Substitutions in a nanobody designed against NusB

The target was the transcription antitermination protein NusB from Pseudomonadota.

Target sequence: MAAPNIRRRTRQAAVQALYQWQMTQQPIDVICDQFRLRVSAKKIDHDFFGELLLGVSSDIEAIDALLAPVTDRPITELDPVERAILRLAVFELRSQIQTPWRVVIDEAVNLALVFGAEQSHRFVNGVLDKLARKTRPDVEGDSGSTLAPATKSAPPAK

Starting nanobody sequence: EVQLVESGGGVVQPGGSLRLSCAASGFTVSKSAMSWVRQAPGKGPEWVSSIFRLEDFELYADSVKGRFTISRDNSKNTLYLQMNSLRPEDTALYYCARDGASSSSKGLDVSSQGTLVTVSS

Modelled complex:
């Protein structure tokens, strides 16, 4: 019971931290430390939180490249809340292969309902559904796993 | 017809307090993410604070945490920024803004004209 709520609250904290990262020039690790001091480890998973923040920030160019073909405008012109949610969701789709893609999309839609404007959840759902179709066209409906992006074994980006 | 009109700026001594107001018309403040942004003379815009659609979520820039409080009054359709323990470096033109849904607009899509806050002795 607590674990599902903890992971959801952790994604909520991650969206807030990514929003702050986008709105400031602060290093992501400074923001991560600030949130860990403010939010109890009983309410969120500090390790999962760190994975989300560091993962998005270190892979941001690849994440934005995946989003660019499925959005109708440049990433920098997206609503900052929606941009943070989409970046987080793309990171989870690429890196958390144990999490079914439908769960990742559903959690992103929930984040849009919590943080975004009235129509943000429709936008987020449409973008991520289109992305999933491009990356997993023949494995839709599999509840267990989906293939990572085509270059999963690529060396760490520099 | 969507408008944001701010008020409450002025001159205040260090350590003083001000409350900024941002009255909205043409949309409902409680159904959008709302932000305060400031711009000091000769500098670019600096995000100050945001309040999200659900009231349990407020964010603050590190420079104002513990001194500033964002809030809204849904009955007056008005966003507020309570600024306490003001410092000279808080001197800036303060704006409120609405986050827009990307399906209907280009990100931050409405902002106010700005109200000047000057903190000096």
């Amino acid at each position: 019971m607590a674990a599902p709520n903890i992971r959801r609250r952790t994604r909520q904290a991650a969206v807030q931290a990514l929003y702050q990262w986008q709105m400031t020039q602060q290093p992501i690790d400074v923001i991560c430390d600030q949130f860990r001091l403010r939010v109890s480890a009983k309410k969120i998973d500090h390790d999962f939180f760190g994975e989300l923040l560091l993962g998005v920030s270190s892979d941001i160019e690849a994440i934005d490249a995946l989003l660019a073909p499925v959005t109708d405008r440049p990433i920098t012109e997206l609503d900052p809340v929606e941009r943070a949610i989409l970046r987080l969701a793309v990171f989870e789709l690429r890196s958390q292969i144990q999490t079914p893609w439908r769960v990742v999309i559903d959690e992103a839609v929930n984040l849009a309902l919590v943080f975004g404007a009235e129509q943000s959840h429709r936008f987020v759902n449409g973008v991520l559904d289109k992305l999933a179709r491009k990356t997993r066209p023949d494995v839709e409906g599999d509840s267990g796993s989906t293939l990572a992006p085509a270059t999963k074994s690529a060396p760490p980006a520099k | 017809e969507v408008q944001l009109v701010e008020s409450g700026g002025g001159v205040v001594q260090p350590g003083g307090s001000l409350r900024l107001s941002c009255a909205a018309s043409g949309f409902t403040v409680s159904k959008s993410a709302m932000s305060w942004v400031r711009q000091a003379p000769g500098k670019g815009p600096e995000w100050v604070s945001s309040i999200f659609r659900l009231e349990d979520f407020e964010l603050y820039a590190d420079s104002v945490k513990g001194r500033f409080t964002i809030s809204r009054d849904n009955s007056k359709n008005t966003l507020y920024l309570q600024m306490n323990s003001l410092r000279p470096e808080d001197t800036a033109l303060y704006y409120c803004a609405r986050d827009g849904a990307s399906s209907s607009s280009k990100g931050l899509d409405v902002s106010s004209q700005g109200t000047l806050v000057t903190v000096s002795s």

All structures and effects on binding described here were computed predictions rather than measurements.

1. R53S/L54V/F57M was predicted to diminish binding greatly. In the parent sequence, nanobody Arg53 hydrogen-bonded to the backbone of NusB Leu113 and Gly116. Nanobody Leu54 rested against NusB Val114, and Phe57 against NusB Gln16, Val114 and Phe115. The mutant could not be placed reliably. Shorter side chains and the loss of a ring may have cost both polar and nonpolar contacts, but their shares could not be separated.

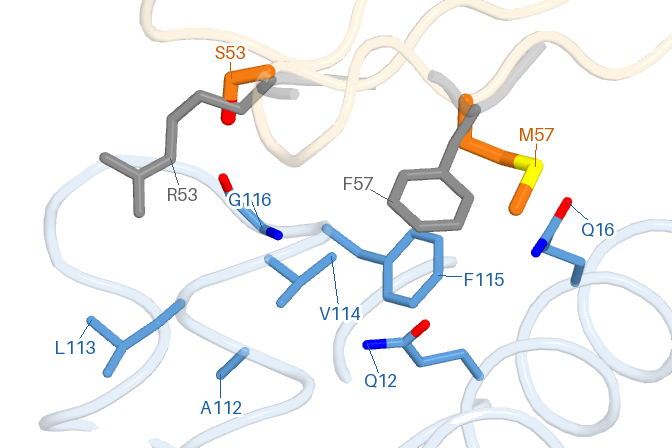
F57M and R53S overlaid on the parent pose near NusB Gln16 and Leu113 to Gly116, with old side chains gray, new ones orange and target residues blue. These views use one predicted model apiece and draw its polar contacts as dashes; the description keeps to bonds found in a majority of the models.

2. S50V/R53L was predicted to be strongly deleterious. Nanobody Ser50 had lain against NusB Tyr19 and hydrogen-bonded to it, while Arg53 had bonded to the target backbone. Valine and leucine side chains cannot form such bonds, a plausible reason for the loss, although the mutant's own geometry was uncertain.

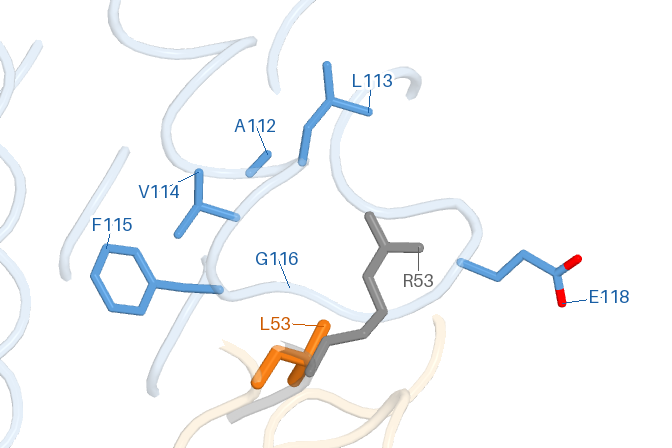
R53L beside NusB Ala112 to Gly116 and Glu118.

3. For R53K/G100K, predicted binding diminished sharply, and no dependable complex emerged. Lysine preserved the charge of nanobody Arg53 but lacked its guanidinium group, which can bridge backbone carbonyls. Nanobody Gly100 had only grazed NusB Asp79 and Glu82. Adding a complementary charge there did not rescue the mutant and may itself have strained the loop.

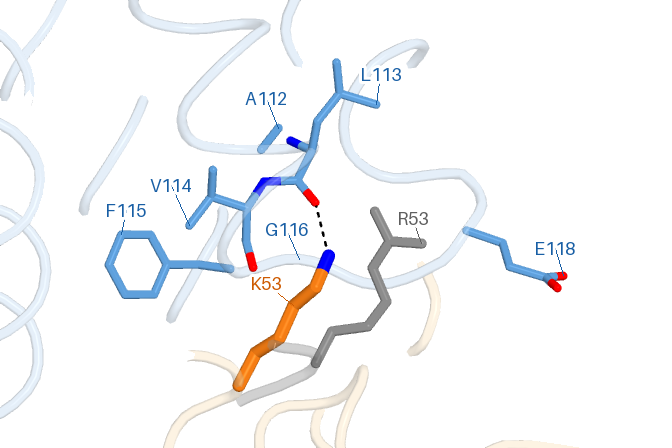
R53K with NusB Leu113, Gly116 and neighboring residues.

4. F52L/R53I was predicted to diminish binding. The ring of nanobody Phe52 had nestled among NusB Tyr19, Val81 and Phe115. Leucine might have filled this partly aromatic site less well, and isoleucine could not reproduce the side-chain hydrogen bonds of Arg53. The mutant's placement was too uncertain to confirm either explanation.

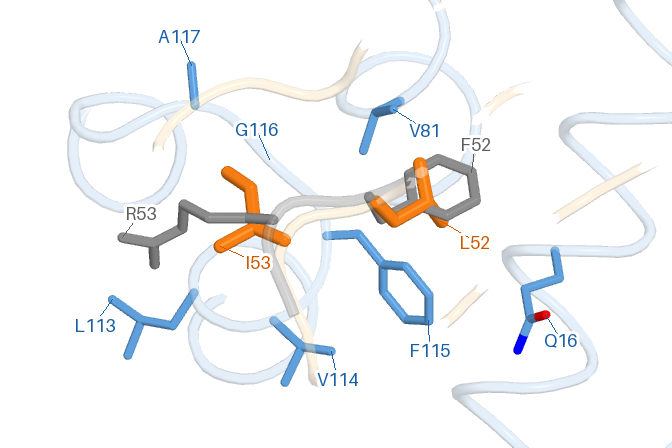
R53I and F52L overlaid on the parent pose near NusB Val81, Leu113, Phe115 and Gly116.

5. S50F/R53Y was predicted to be highly deleterious, leaving no well-defined binding mode. Phenylalanine removed the hydroxyl of nanobody Ser50 and may have crowded NusB Tyr19. Tyrosine at position 53 could still donate a hydrogen bond, but its rigid ring was probably a poor substitute for arginine's flexible reach toward the target backbone.

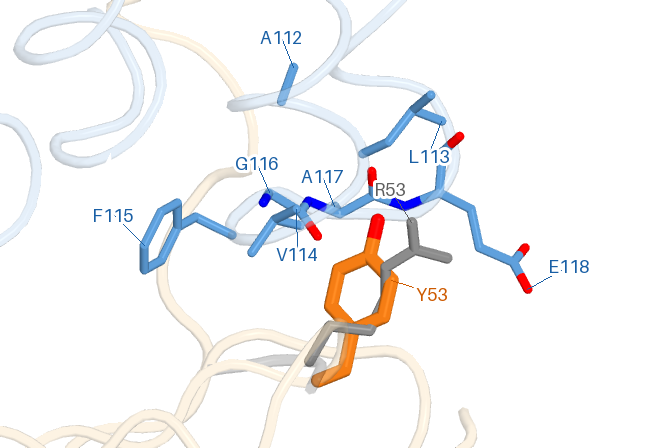
R53Y overlaid on the parent pose beside NusB Ala112 to Glu118.

6. The pair L54I/D99N was predicted to be deleterious. Nanobody Asp99 had sat near the likewise negative NusB Asp79, so asparagine might have relieved repulsion. Isoleucine, meanwhile, moved the branch point of a side chain that had fitted against NusB Val114. Without a trustworthy model of the mutant complex, the loss could not be assigned to either substitution.

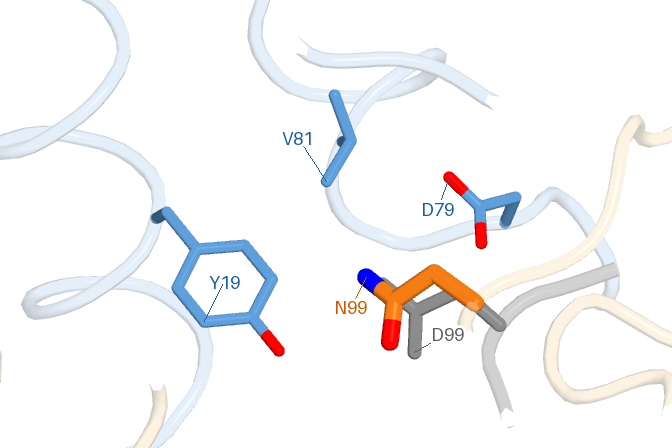
D99N near NusB Tyr19, Asp79 and Val81.

7. A33L/F52Y/L59Q was predicted to diminish binding severely, so the starting nanobody remained the parent sequence. Its Ala33 had lightly touched NusB Val81 and Phe115, both also contacted by Phe52, and its Leu59 had leaned on NusB Gln16, Tyr19 and Phe35. Added bulk at the first site and added polarity at both may have spoiled the fit, though the mutant's orientation was unresolved.

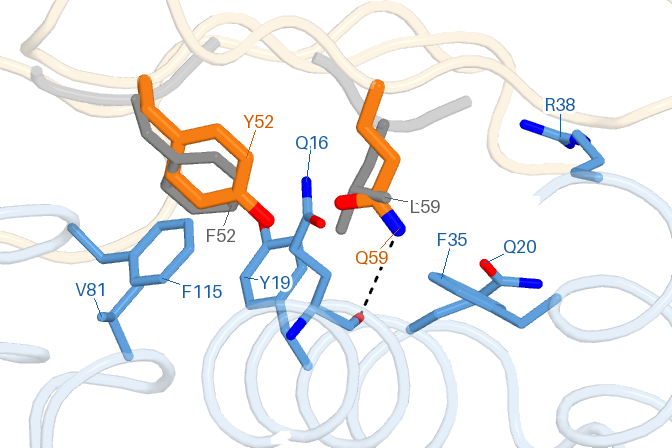
F52Y and L59Q among NusB Gln16, Tyr19, Phe35, Val81 and Phe115.

8. D56E/K106R/D109S was predicted to boost binding greatly and became the parent sequence. Nanobody Asp56 and Asp109 had made no persistent contact with the target, and Lys106 had merely brushed NusB Arg73. None of their replacements engaged the target steadily. Elsewhere, nanobody Leu54 gained a backbone-to-backbone hydrogen bond with NusB Val114. Direct contacts at the substituted positions did not explain the gain, which may have reflected altered loop conformations.

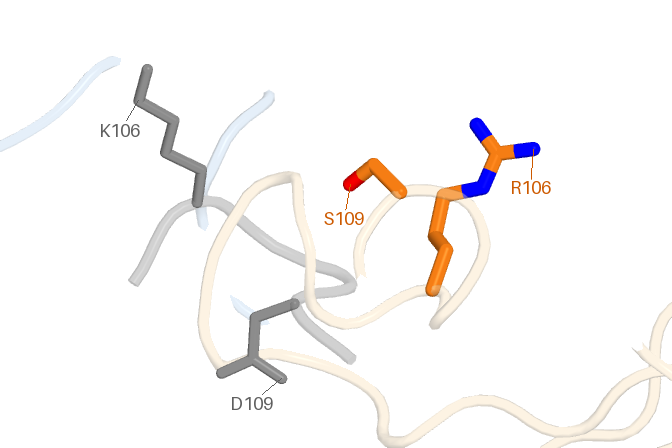
K106R and D109S, with the old binder overlaid on the new pose and no NusB residue close enough to be drawn.

9. E55D/F57L was predicted to be strongly deleterious. Nanobody Glu55 had rested against NusB Val114, whereas the shorter aspartate made no lasting contact. Position 57 left NusB Val114 and Phe115 for Gln16, Phe35 and Arg38 as the nanobody shifted. Nanobody Lys31 also lost its salt bridge, backbone hydrogen bond and packing with NusB Glu118. New contacts, including a hydrogen bond from the nanobody's Gly100 backbone to NusB Asp79, apparently did not compensate.

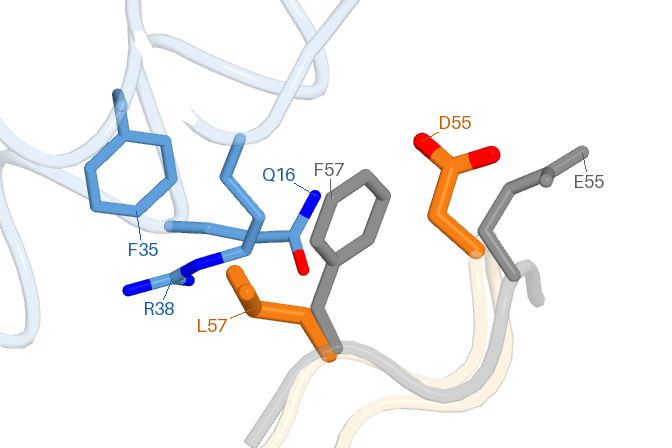
F57L and E55D with NusB Gln16, Phe35 and Arg38, the old binder overlaid on the new pose.

10. V29L/L108F was predicted to be beneficial, and both substitutions were carried forward. Nanobody Leu108 had touched NusB Pro80 at the start but had no steady partner in the parent sequence. The larger phenylalanine reached NusB Met23, whose sulfur-containing side chain suits an aromatic neighbor. Hydrogen bonds involving backbone atoms also appeared between nanobody Ser102, Ser105 and Arg106 and NusB Glu77, Arg83 and Met23, respectively. Position 29 had no steady target contact before or after, making Phe108 the likelier, though unproven, contributor.

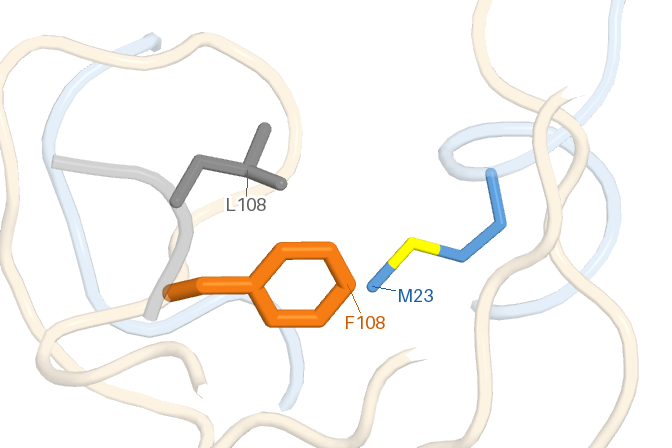
L108F beside NusB Met23, with the old binder overlaid on the new pose.

11. With E58N/L59F, binding was predicted to diminish greatly. Nanobody Glu58 had only skimmed NusB Gln16, while Leu59 had fitted against NusB Gln16 and Tyr19. A rigid phenyl ring may have been too bulky for that space, but the mutant yielded no reliable structure in which to check this.

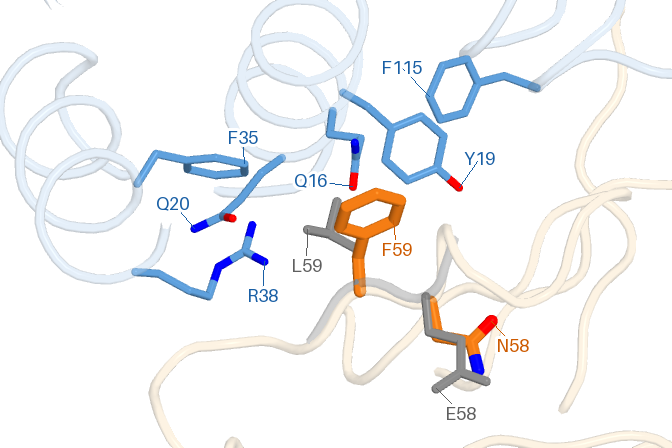
L59F and E58N overlaid on the parent pose near NusB Gln16, Tyr19 and Phe35.

12. S32Y/E58H was predicted to boost binding and became the parent sequence. Nanobody Ser32 had scarcely reached NusB Ala117, whereas tyrosine packed against it. His58, like the glutamate before it, only brushed NusB Gln16. Nanobody Arg53 exchanged its hydrogen bond to the NusB Leu113 backbone for one to the Ala117 backbone, while ceasing to pack against Ala117. Nanobody Asp62 gained a hydrogen bond to NusB Gln26. Better coverage of the alanine was a plausible cause, although neither substitution was tested alone.

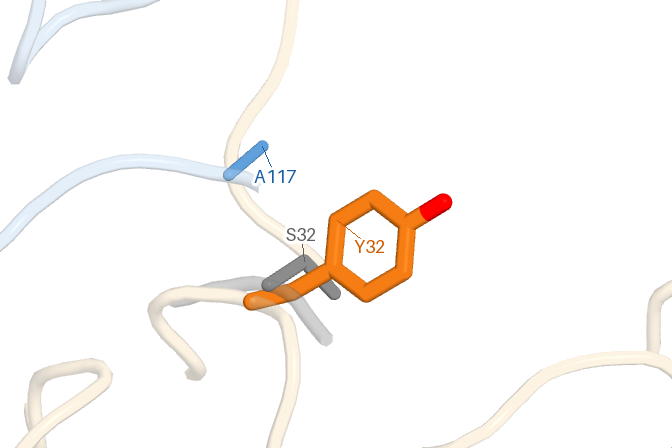
S32Y beside NusB Ala117.

13. F57Y/D99E/G100D was predicted to be highly deleterious. In the parent sequence, nanobody Phe57 covered NusB Gln16, Val114 and Phe115, and Asp99 now hydrogen-bonded to NusB Tyr19 and lay against Pro80. The mutant moved to another surface, where its Tyr57 met NusB Val109, His121, Arg122 and Asn125, and its Glu99 formed a salt bridge with NusB Arg102. Contacts of nanobody Trp47, Ala101 and Ser102 were lost. Placing an acid at position 100, previously next to NusB Asp79, may have encouraged the displacement.

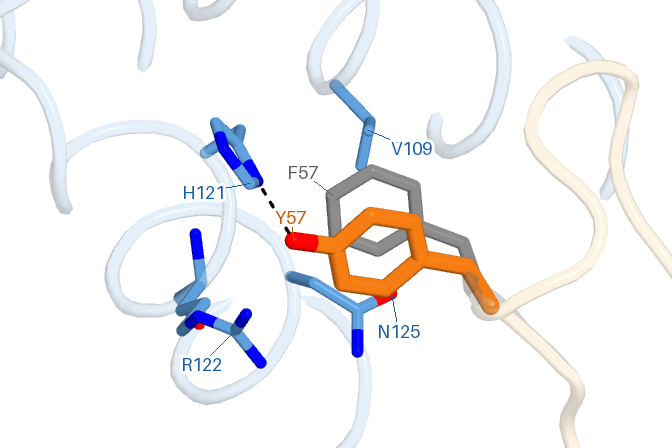
F57Y with NusB Val109, His121, Arg122 and Asn125, the old binder overlaid on the new pose.

14. R53E/G100S was predicted to diminish binding sharply, and no credible arrangement was found. Nanobody Arg53 had lain along NusB Phe115, Gly116 and Glu118 and hydrogen-bonded to the Ala117 backbone. Glutamate could not donate that bond and may have been repelled by NusB Glu118. Losing glycine's flexibility at nanobody position 100 could also have contributed.

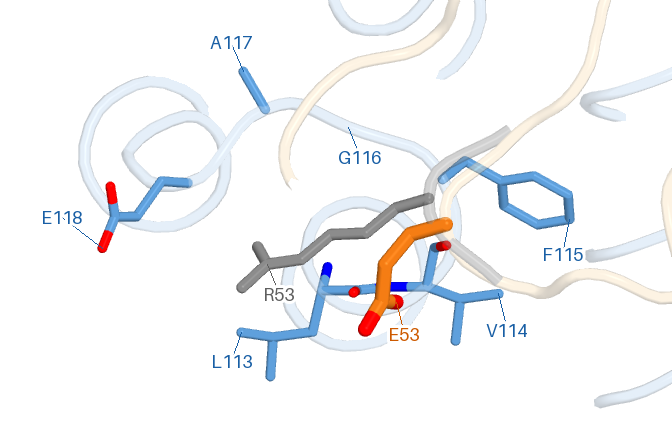
R53E overlaid on the parent pose beside NusB Leu113 to Glu118.

15. Y32F/F57V was predicted to be strongly deleterious. Nanobody Phe32 preserved the contact with NusB Ala117, while Val57 retained NusB Gln16 and Phe115 but lost Val114. Nanobody Arg53 gained hydrogen bonds to the backbone of NusB Leu113 and Gly116 without rescuing the mutant. The smaller side chain at position 57 offered the clearest explanation, though a role for the Tyr32 hydroxyl could not be excluded.

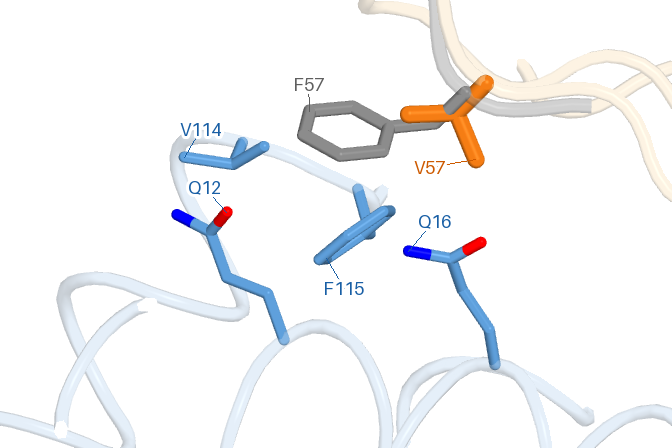
F57V near NusB Gln12, Gln16, Val114 and Phe115.

The best design overall was mutant 12, which carried V29L/S32Y/D56E/E58H/K106R/L108F/D109S and was predicted to bind far better than the starting nanobody.

Final sequence: EVQLVESGGGVVQPGGSLRLSCAASGFTLSKYAMSWVRQAPGKGPEWVSSIFRLEEFHLYADSVKGRFTISRDNSKNTLYLQMNSLRPEDTALYYCARDGASSSSRGFSVSSQGTLVTVSS

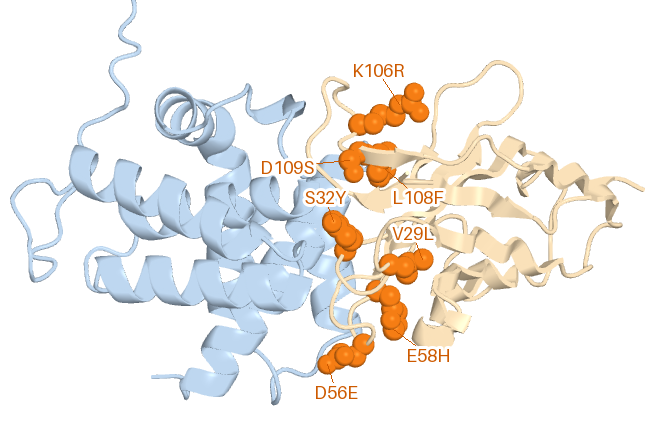
The final complex, with NusB pale blue, the nanobody pale orange and side chains that differ from the start as orange spheres.

The predictions favored a binder that covered NusB Tyr19, Val81, Val114 and Phe115 with aromatic and aliphatic side chains, here Trp47, Phe52, Leu54 and Phe57, with Leu59 against NusB Gln16. Polar contacts complemented this core: nanobody Ser35, Ser50 and Asp99 hydrogen-bonded to NusB Tyr19, Arg53 to the target backbone, and Asp62 to NusB Gln26 and Gln34, while Lys31 paired with NusB Glu118. Gains came with the core residues intact, from mutants that added rings at nanobody positions 32 and 108, facing NusB Ala117 and Met23, or changed residues with little direct contact.

The predictions disfavored every mutant that replaced nanobody Arg53 or Phe57, even conservatively, as well as those that altered Ser50, Phe52, Leu54, Leu59, Asp99 or Gly100. Because substitutions always came in combination, the evidence supported preserving these residues as a group without proving each indispensable.